The target was the stage 0 sporulation protein A homolog from Oscillospiraceae.

Target sequence: MEILLVDDERLARACTQSMLEEILSGVEVRFHHASTAAQALEWLEDRGAPDLAIVDYKMPKCSGLELVERAGPCCPGTVWVLLSGYDLADERSRIEAAGVRFTLSKPAGVEEFSTVVSHIWGNGGAMP

Starting minibinder sequence: NLNPGQPITPEQIAEYRRRFADGKHSAAEVLAALQEVLDYYDPDNDDDFELVVFIHKQYLKALRA

Folding the sequences together gives this model.
């Protein structure tokens, strides 16, 4: 399973990875880190689509929502999760149209990520 | 103990690592330590960063215990 973490703050990416490792214990997982939307787009061009992408909304130059809008059409199997410290009610239409499966409020913890993981793989569904 | 307005010292880092190395602390104890370190760490300092990551992992382990 390939997981892409996109956030300009390295601690946020490291903490998210640690939480997902705990939740996905016993699953072989590869984490990729990008500190900018440009880095994420380069990785997606070179390696193809991840299974899960956790993307911070607020990033310099290119927001996480803009990243999903640009990359989503080329990643039809990718589950996109958007993290935000802001109320995104005004962006709801764009978020849905971009194909974002989940939005999580910062700070997101083990419970929030556990809920996302269970919905992705579903009750009684197969793990990827 | 951390000192307001001062960087985290190598001695303080070593003390946190010794304190939580064995995973014998409650989640509440580890979370309190994590919150304390987060108030003082320098996000551009690699030793501070590694300390925060270490304590965070101990907290996640404590939650599962």
């Amino acid at each position: 399973m390939e997981i892409l973490l996109v956030d300009d703050e390295r601690l946020a990416r490291a903490c998210t990875q640690s939480m997902l490792e705990e939740i996905l214990s016993g699953v072989e997982v590869r984490f990729h880190h990008a500190s900018t939307a440009a880095q994420a787009l380069e990785w997606l061009e070179d390696r193809g689509a991840p299974d899960l992408a956790i993307v911070d909304y607020k990033m310099p130059k290119c927001s996480g929502l803009e990243l999903v809008e640009r990359a989503g059409p080329c990643c039809p199997g990718t589950v996109w999760v958007l993290l935000s410290g802001y109320d995104l009610a005004d962006e709801r239409s764009r978020i849905e149209a971009a194909g974002v499966r989940f939005t999580l409020s910062k700070p997101a913890g083990v419970e929030e990520f556990s809920t996302v993981v269970s919905h992705i793989w579903g009750n009684g569904g197969a793990m990827p | 103990n951390l000192n307001p307005g001062q960087p985290i010292t190598p001695e303080q880092i070593a003390e946190y690592r010794r304190r939580f190395a064995d995973g014998k602390h409650s989640a509440a104890e580890v979370l309190a330590a994590l919150q304390e370190v987060l108030d003082y760490y320098d996000p551009d300092n690699d030793d501070d960063f590694e300390l925060v990551v270490f304590i965070h992992k101990q907290y996640l382990k404590a939650l599962r215990a």

Binding was never measured, and every structure and outcome described here came from computational prediction.

## Design 1: F49M

Set against the parent sequence, F49M was predicted to bind more weakly. F49, in the binder's third helix, had rested against target residues R10, L11 and A14, whereas the methionine variant could not be placed reliably on the target. Methionine is hydrophobic but slender and flexible, so the site probably depended on the broad, rigid ring. F49 was retained.

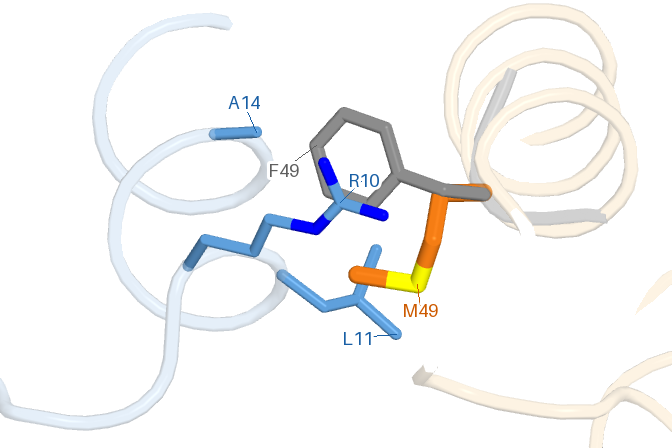
F49M laid onto the parent's pose, with the old side chain in gray, the new one in orange and target residues R10, L11 and A14 in blue. Dashes in these pictures mark polar contacts in a single prediction; the text follows the consensus of the predictions, so the two can differ.

## Design 2: P43D

With P43D in place, the binder appeared in the model to outbind the parent sequence by a wide margin. The proline, in a binder loop, had formed a backbone hydrogen bond to target R10. Aspartate preserved that bond and added a salt bridge to the same arginine, which already paired with binder D46. The added charge pairing was the likely source of the gain, and P43D was carried forward.

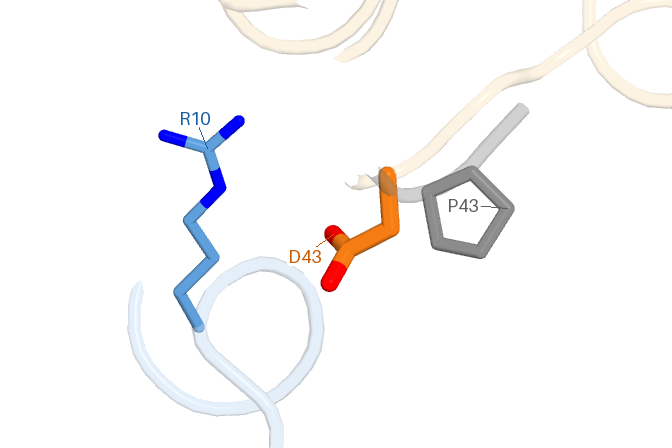
P43D beside target R10.

## Design 3: Y41R/N45G

The predicted outcome for Y41R/N45G was a much looser binder than the parent sequence. In the binder's loop, Y41 had lain against target L11 and N45 had only grazed R10; the variant had no dependable bound arrangement. Arginine may have covered the leucine poorly and brought positive charge near R10, while glycine may have loosened the loop. Their effects could not be separated, and neither was kept.

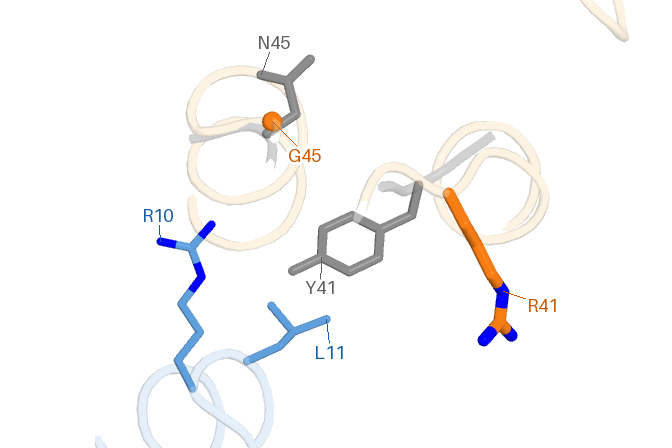
Y41R/N45G laid onto the parent's pose, with target R10 and L11.

## Design 4: K61E

With K61E installed, the design was expected to prove roughly equivalent to the parent sequence. K61, in the binder's third helix, had only brushed target E22, and the glutamate made no lasting contact with the target. Reversing a charge near an acidic residue might have been costly, but the lysine apparently contributed little. The parent sequence stayed unchanged.

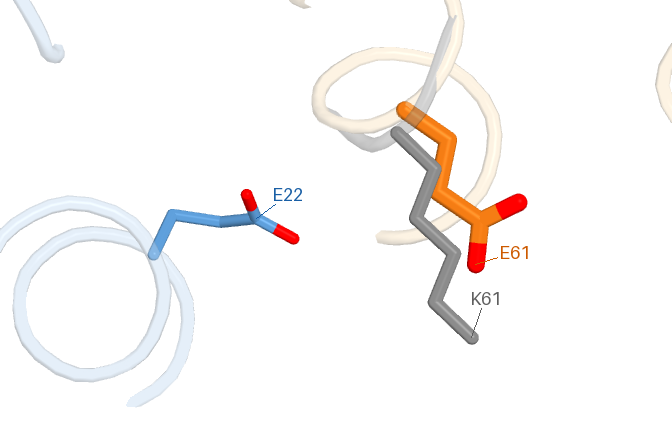
K61E near target E22.

## Design 5: K61Q

The K61Q variant was predicted to bind about as well as the parent sequence. The neutral glutamine gave up the lysine's marginal contact with target E22 and found no other partner. Nearby, binder R64 settled against E22 while binder L60 lost touch with it. Positive, negative and neutral side chains had now performed alike at position 61, suggesting a peripheral site. K61Q was not adopted.

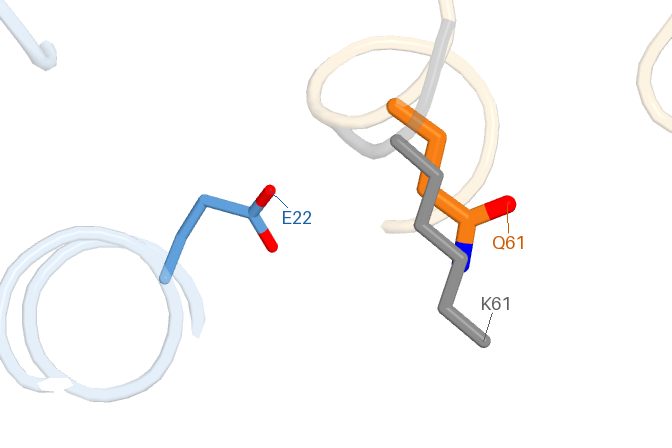
K61Q near target E22.

## Design 6: F49D/H56Y

After F49D/H56Y, the modelled binder held the target far more loosely than the parent sequence did. Along the third helix, F49 had covered target R10, L11 and A14, and H56 had sat against target C15. No credible placement emerged for the variant. Aspartate removed a large nonpolar surface and tyrosine may have crowded C15, but this design could not apportion the loss. Both replacements were discarded.

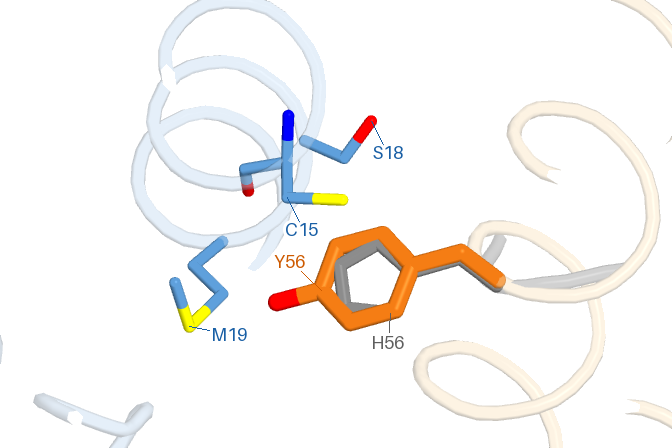
H56Y laid onto the parent's pose, with target C15, S18 and M19.

## Design 7: F49E

Compared with the parent sequence, F49E was computed to be much weaker. The ring's contacts with target R10, L11 and A14 gave way to an uncertain binding arrangement. Although an acid might have paired with R10, it would also have faced leucine and alanine, which offer nothing to offset the cost of stripping water from a charge. This again pointed to a need for broad nonpolar coverage, and F49 stayed.

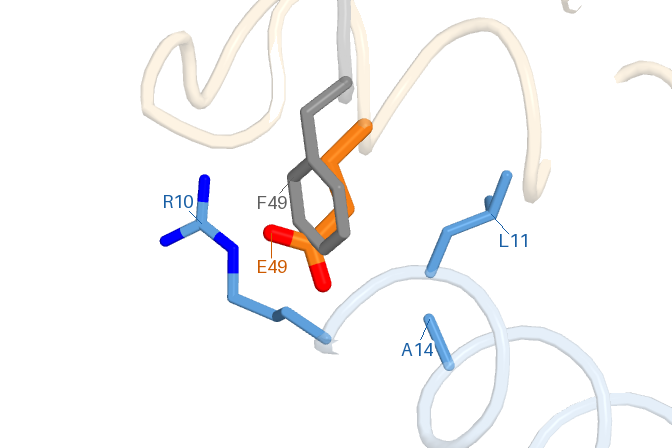
F49E with target R10, L11 and A14.

## Design 8: D43P/H56Q

Carrying D43P/H56Q, the binder appeared in the prediction to fall far short of the parent sequence. The replacements removed the aspartate that paired with target R10 and the histidine ring that met target C15, and the model no longer settled on a pose. Restoring proline undid an earlier gain. However, the starting design had formed a defined interface with that proline, so glutamine was probably also a poor substitute for H56. Neither was kept.

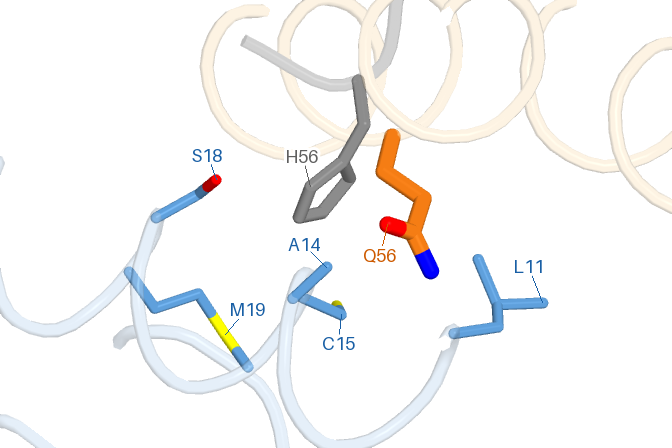
H56Q with target L11, A14, C15, S18 and M19.

## Design 9: K57R

For K57R, the prediction was a binder on par with the parent sequence. In the third helix, the lysine had leaned on target S18, and the arginine formed a hydrogen bond to that serine instead. An exposed hydrogen bond often yields little because water serves both partners nearly as well, which may explain the even exchange. K57 was retained.

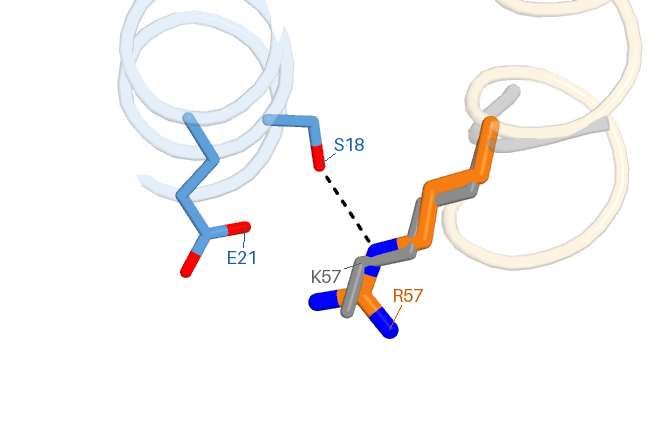
K57R with target S18 and E21.

## Design 10: R64M

Once R64M was installed, the design was predicted to be a superior binder to the parent sequence. R64, near the end of the third helix, had formed a salt bridge with target E22. Methionine surrendered that pairing but lay against E22 and also reached target I23 and V110. Covering these nonpolar side chains was apparently worth more than the charge pair, and R64M joined P43D in the parent sequence.

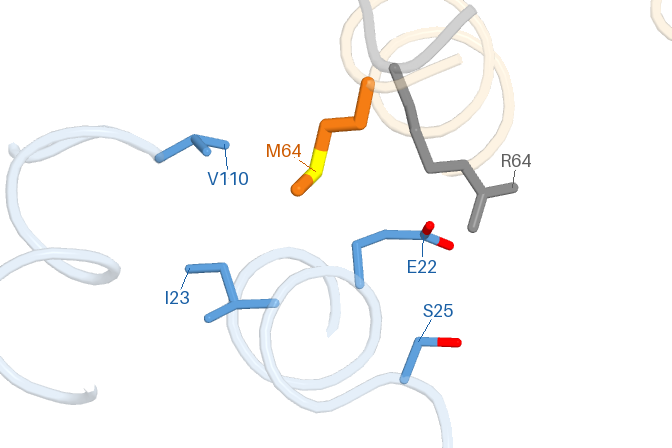
R64M with target E22, I23, S25 and V110.

## Design 11: A32E/I55L

The A32E/I55L variant was expected to bind about as tightly as the parent sequence. Position 32 lay in the binder's second helix and position 55 in its third, and neither engaged the target consistently before or after replacement. The added charge and the reshaped hydrophobic side chain were tolerated together, but the pair was not carried forward.

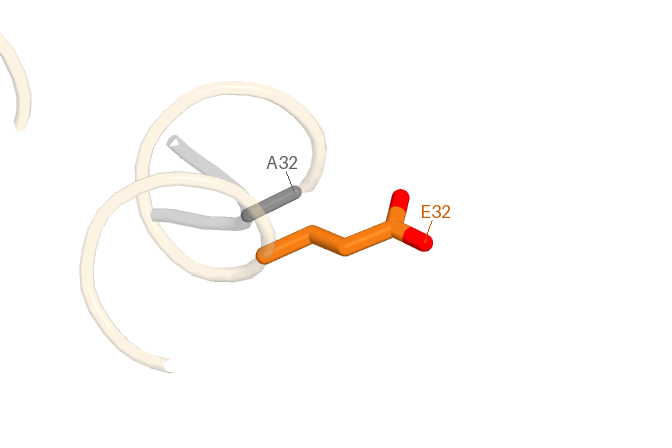
A32E, with no target residue close enough to be drawn.

## Design 12: D43E

Following D43E, the binder's predicted hold on the target was looser than that of the parent sequence. Aspartate had supplied both a backbone hydrogen bond and a salt bridge to target R10, whereas glutamate scarcely reached it. The charge was unchanged, so the extra methylene group probably spoiled the geometry of the loop's contact with the arginine. D43 was kept.

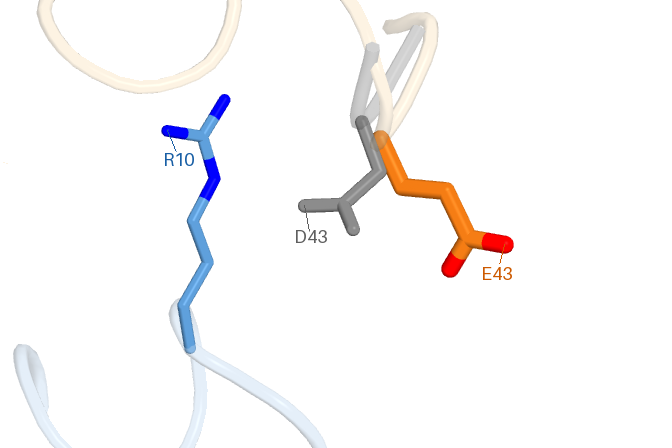
D43E beside target R10.

## Design 13: D44K

Relative to the parent sequence, D44K was predicted to be equivalent. Both the aspartate and the lysine at this loop position made only glancing contact with target R10. The tolerance of a charge reversal directly beside D43 suggested that R10 responded to precisely placed partners more than to the loop's overall charge. The replacement was not adopted.

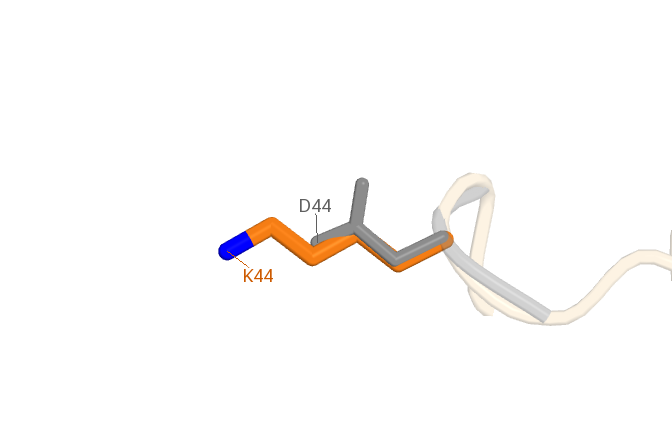
D44K, with no target residue close enough to be drawn.

## Design 14: F49D

With F49D alone, the binder appeared in the model to underperform the parent sequence severely. Without the ring against target R10, L11 and A14, it again lacked a trustworthy pose. Aspartate, short and charged, presumably could not cover that patch. This replacement could by itself have accounted for the result of design 6, leaving the effect of H56Y unresolved. F49 remained.

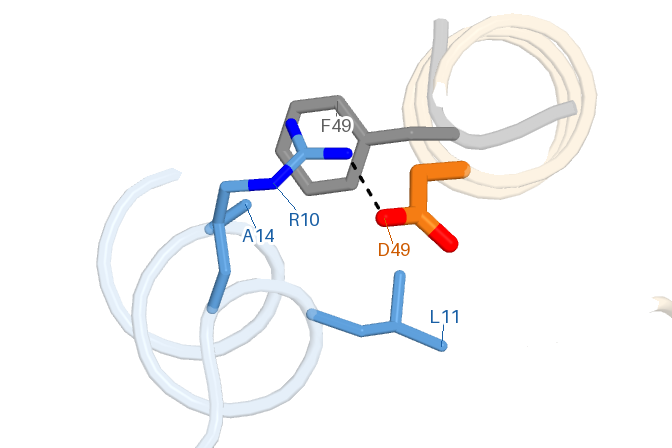
F49D with target R10, L11 and A14.

## Design 15: V30T/D48L

The computed outcome for V30T/D48L was a tighter binder than the parent sequence. Neither position 30, in the binder's second helix, nor position 48, in its third, held a persistent target contact before or after, so the contacts did not explain the gain. An indirect effect on the helix carrying F49 was conceivable, but neither replacement was tested alone. Both entered the parent sequence.

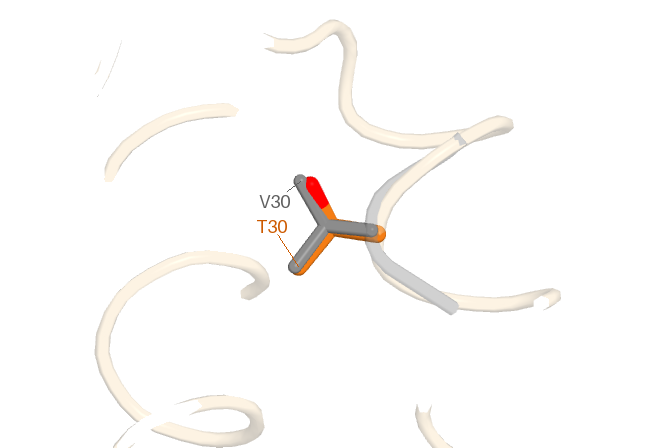
V30T, with no target residue close enough to be drawn.

## Design 16: L60E/K61R

With L60E/K61R installed, the design was expected to prove far inferior to the parent sequence. Binder L60 had spanned target S18, M19 and E22. Of these, glutamate kept only M19, while forming a hydrogen bond to the backbone of target V110. R61 advanced from the lysine's faint contact to lie against E22 in a salt bridge. Binder K57 also left S18 to pair with E22, and binder L63 met V110.

The new contacts did not compensate. Given the earlier tolerance at position 61, exchanging leucine for a charge beside M19 was the likelier cause, although it was not isolated. Neither replacement was kept.

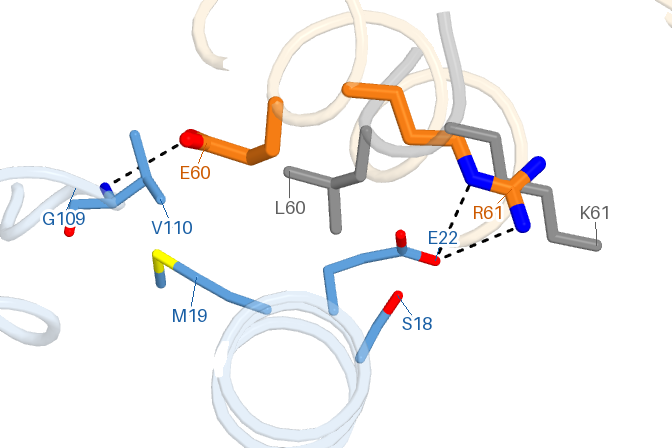
L60E/K61R with target S18, M19, E22, G109 and V110.

## What the predictions favored

The best design overall was design 15, which carried V30T/P43D/D48L/R64M. It was predicted to bind far better than the starting design, with a confidently modelled interface.

Final sequence: NLNPGQPITPEQIAEYRRRFADGKHSAAETLAALQEVLDYYDDDNDDLFELVVFIHKQYLKALMA

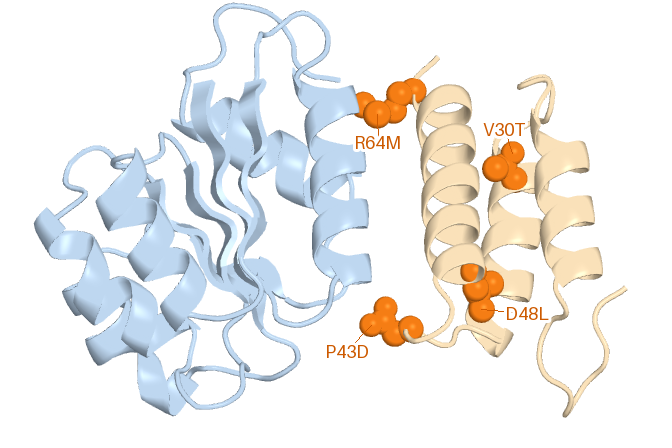
The final complex, with the target in pale blue, the binder in pale orange and side chains that differ from the start as orange spheres.

The predictions favored a binder that met target R10 with well-placed acids and covered the adjoining helical surface with largely nonpolar side chains. Binder D43 and D46 supplied the salt bridges, and position 43 preferred aspartate to both proline and the longer glutamate. The aromatic F49 lay across target R10, L11 and A14, with binder Y41 and V52 also on L11 and H56 on C15. Farther along, binder K57 met target S18, L60 covered S18, M19 and E22, and the hydrophobic M64 extended the interface to I23 and V110. The T30/L48 pair helped for reasons that remained unclear.

The clearest changes to avoid were methionine or an acid at position 49 and a longer acid at position 43. Y41, H56 and L60 also seemed best preserved, though they were replaced only in combination with other residues. Binder positions 44 and 61 tolerated charge reversal, and position 57 accepted arginine without benefit. Around target E22, the predictions favored nonpolar coverage over additional salt bridges.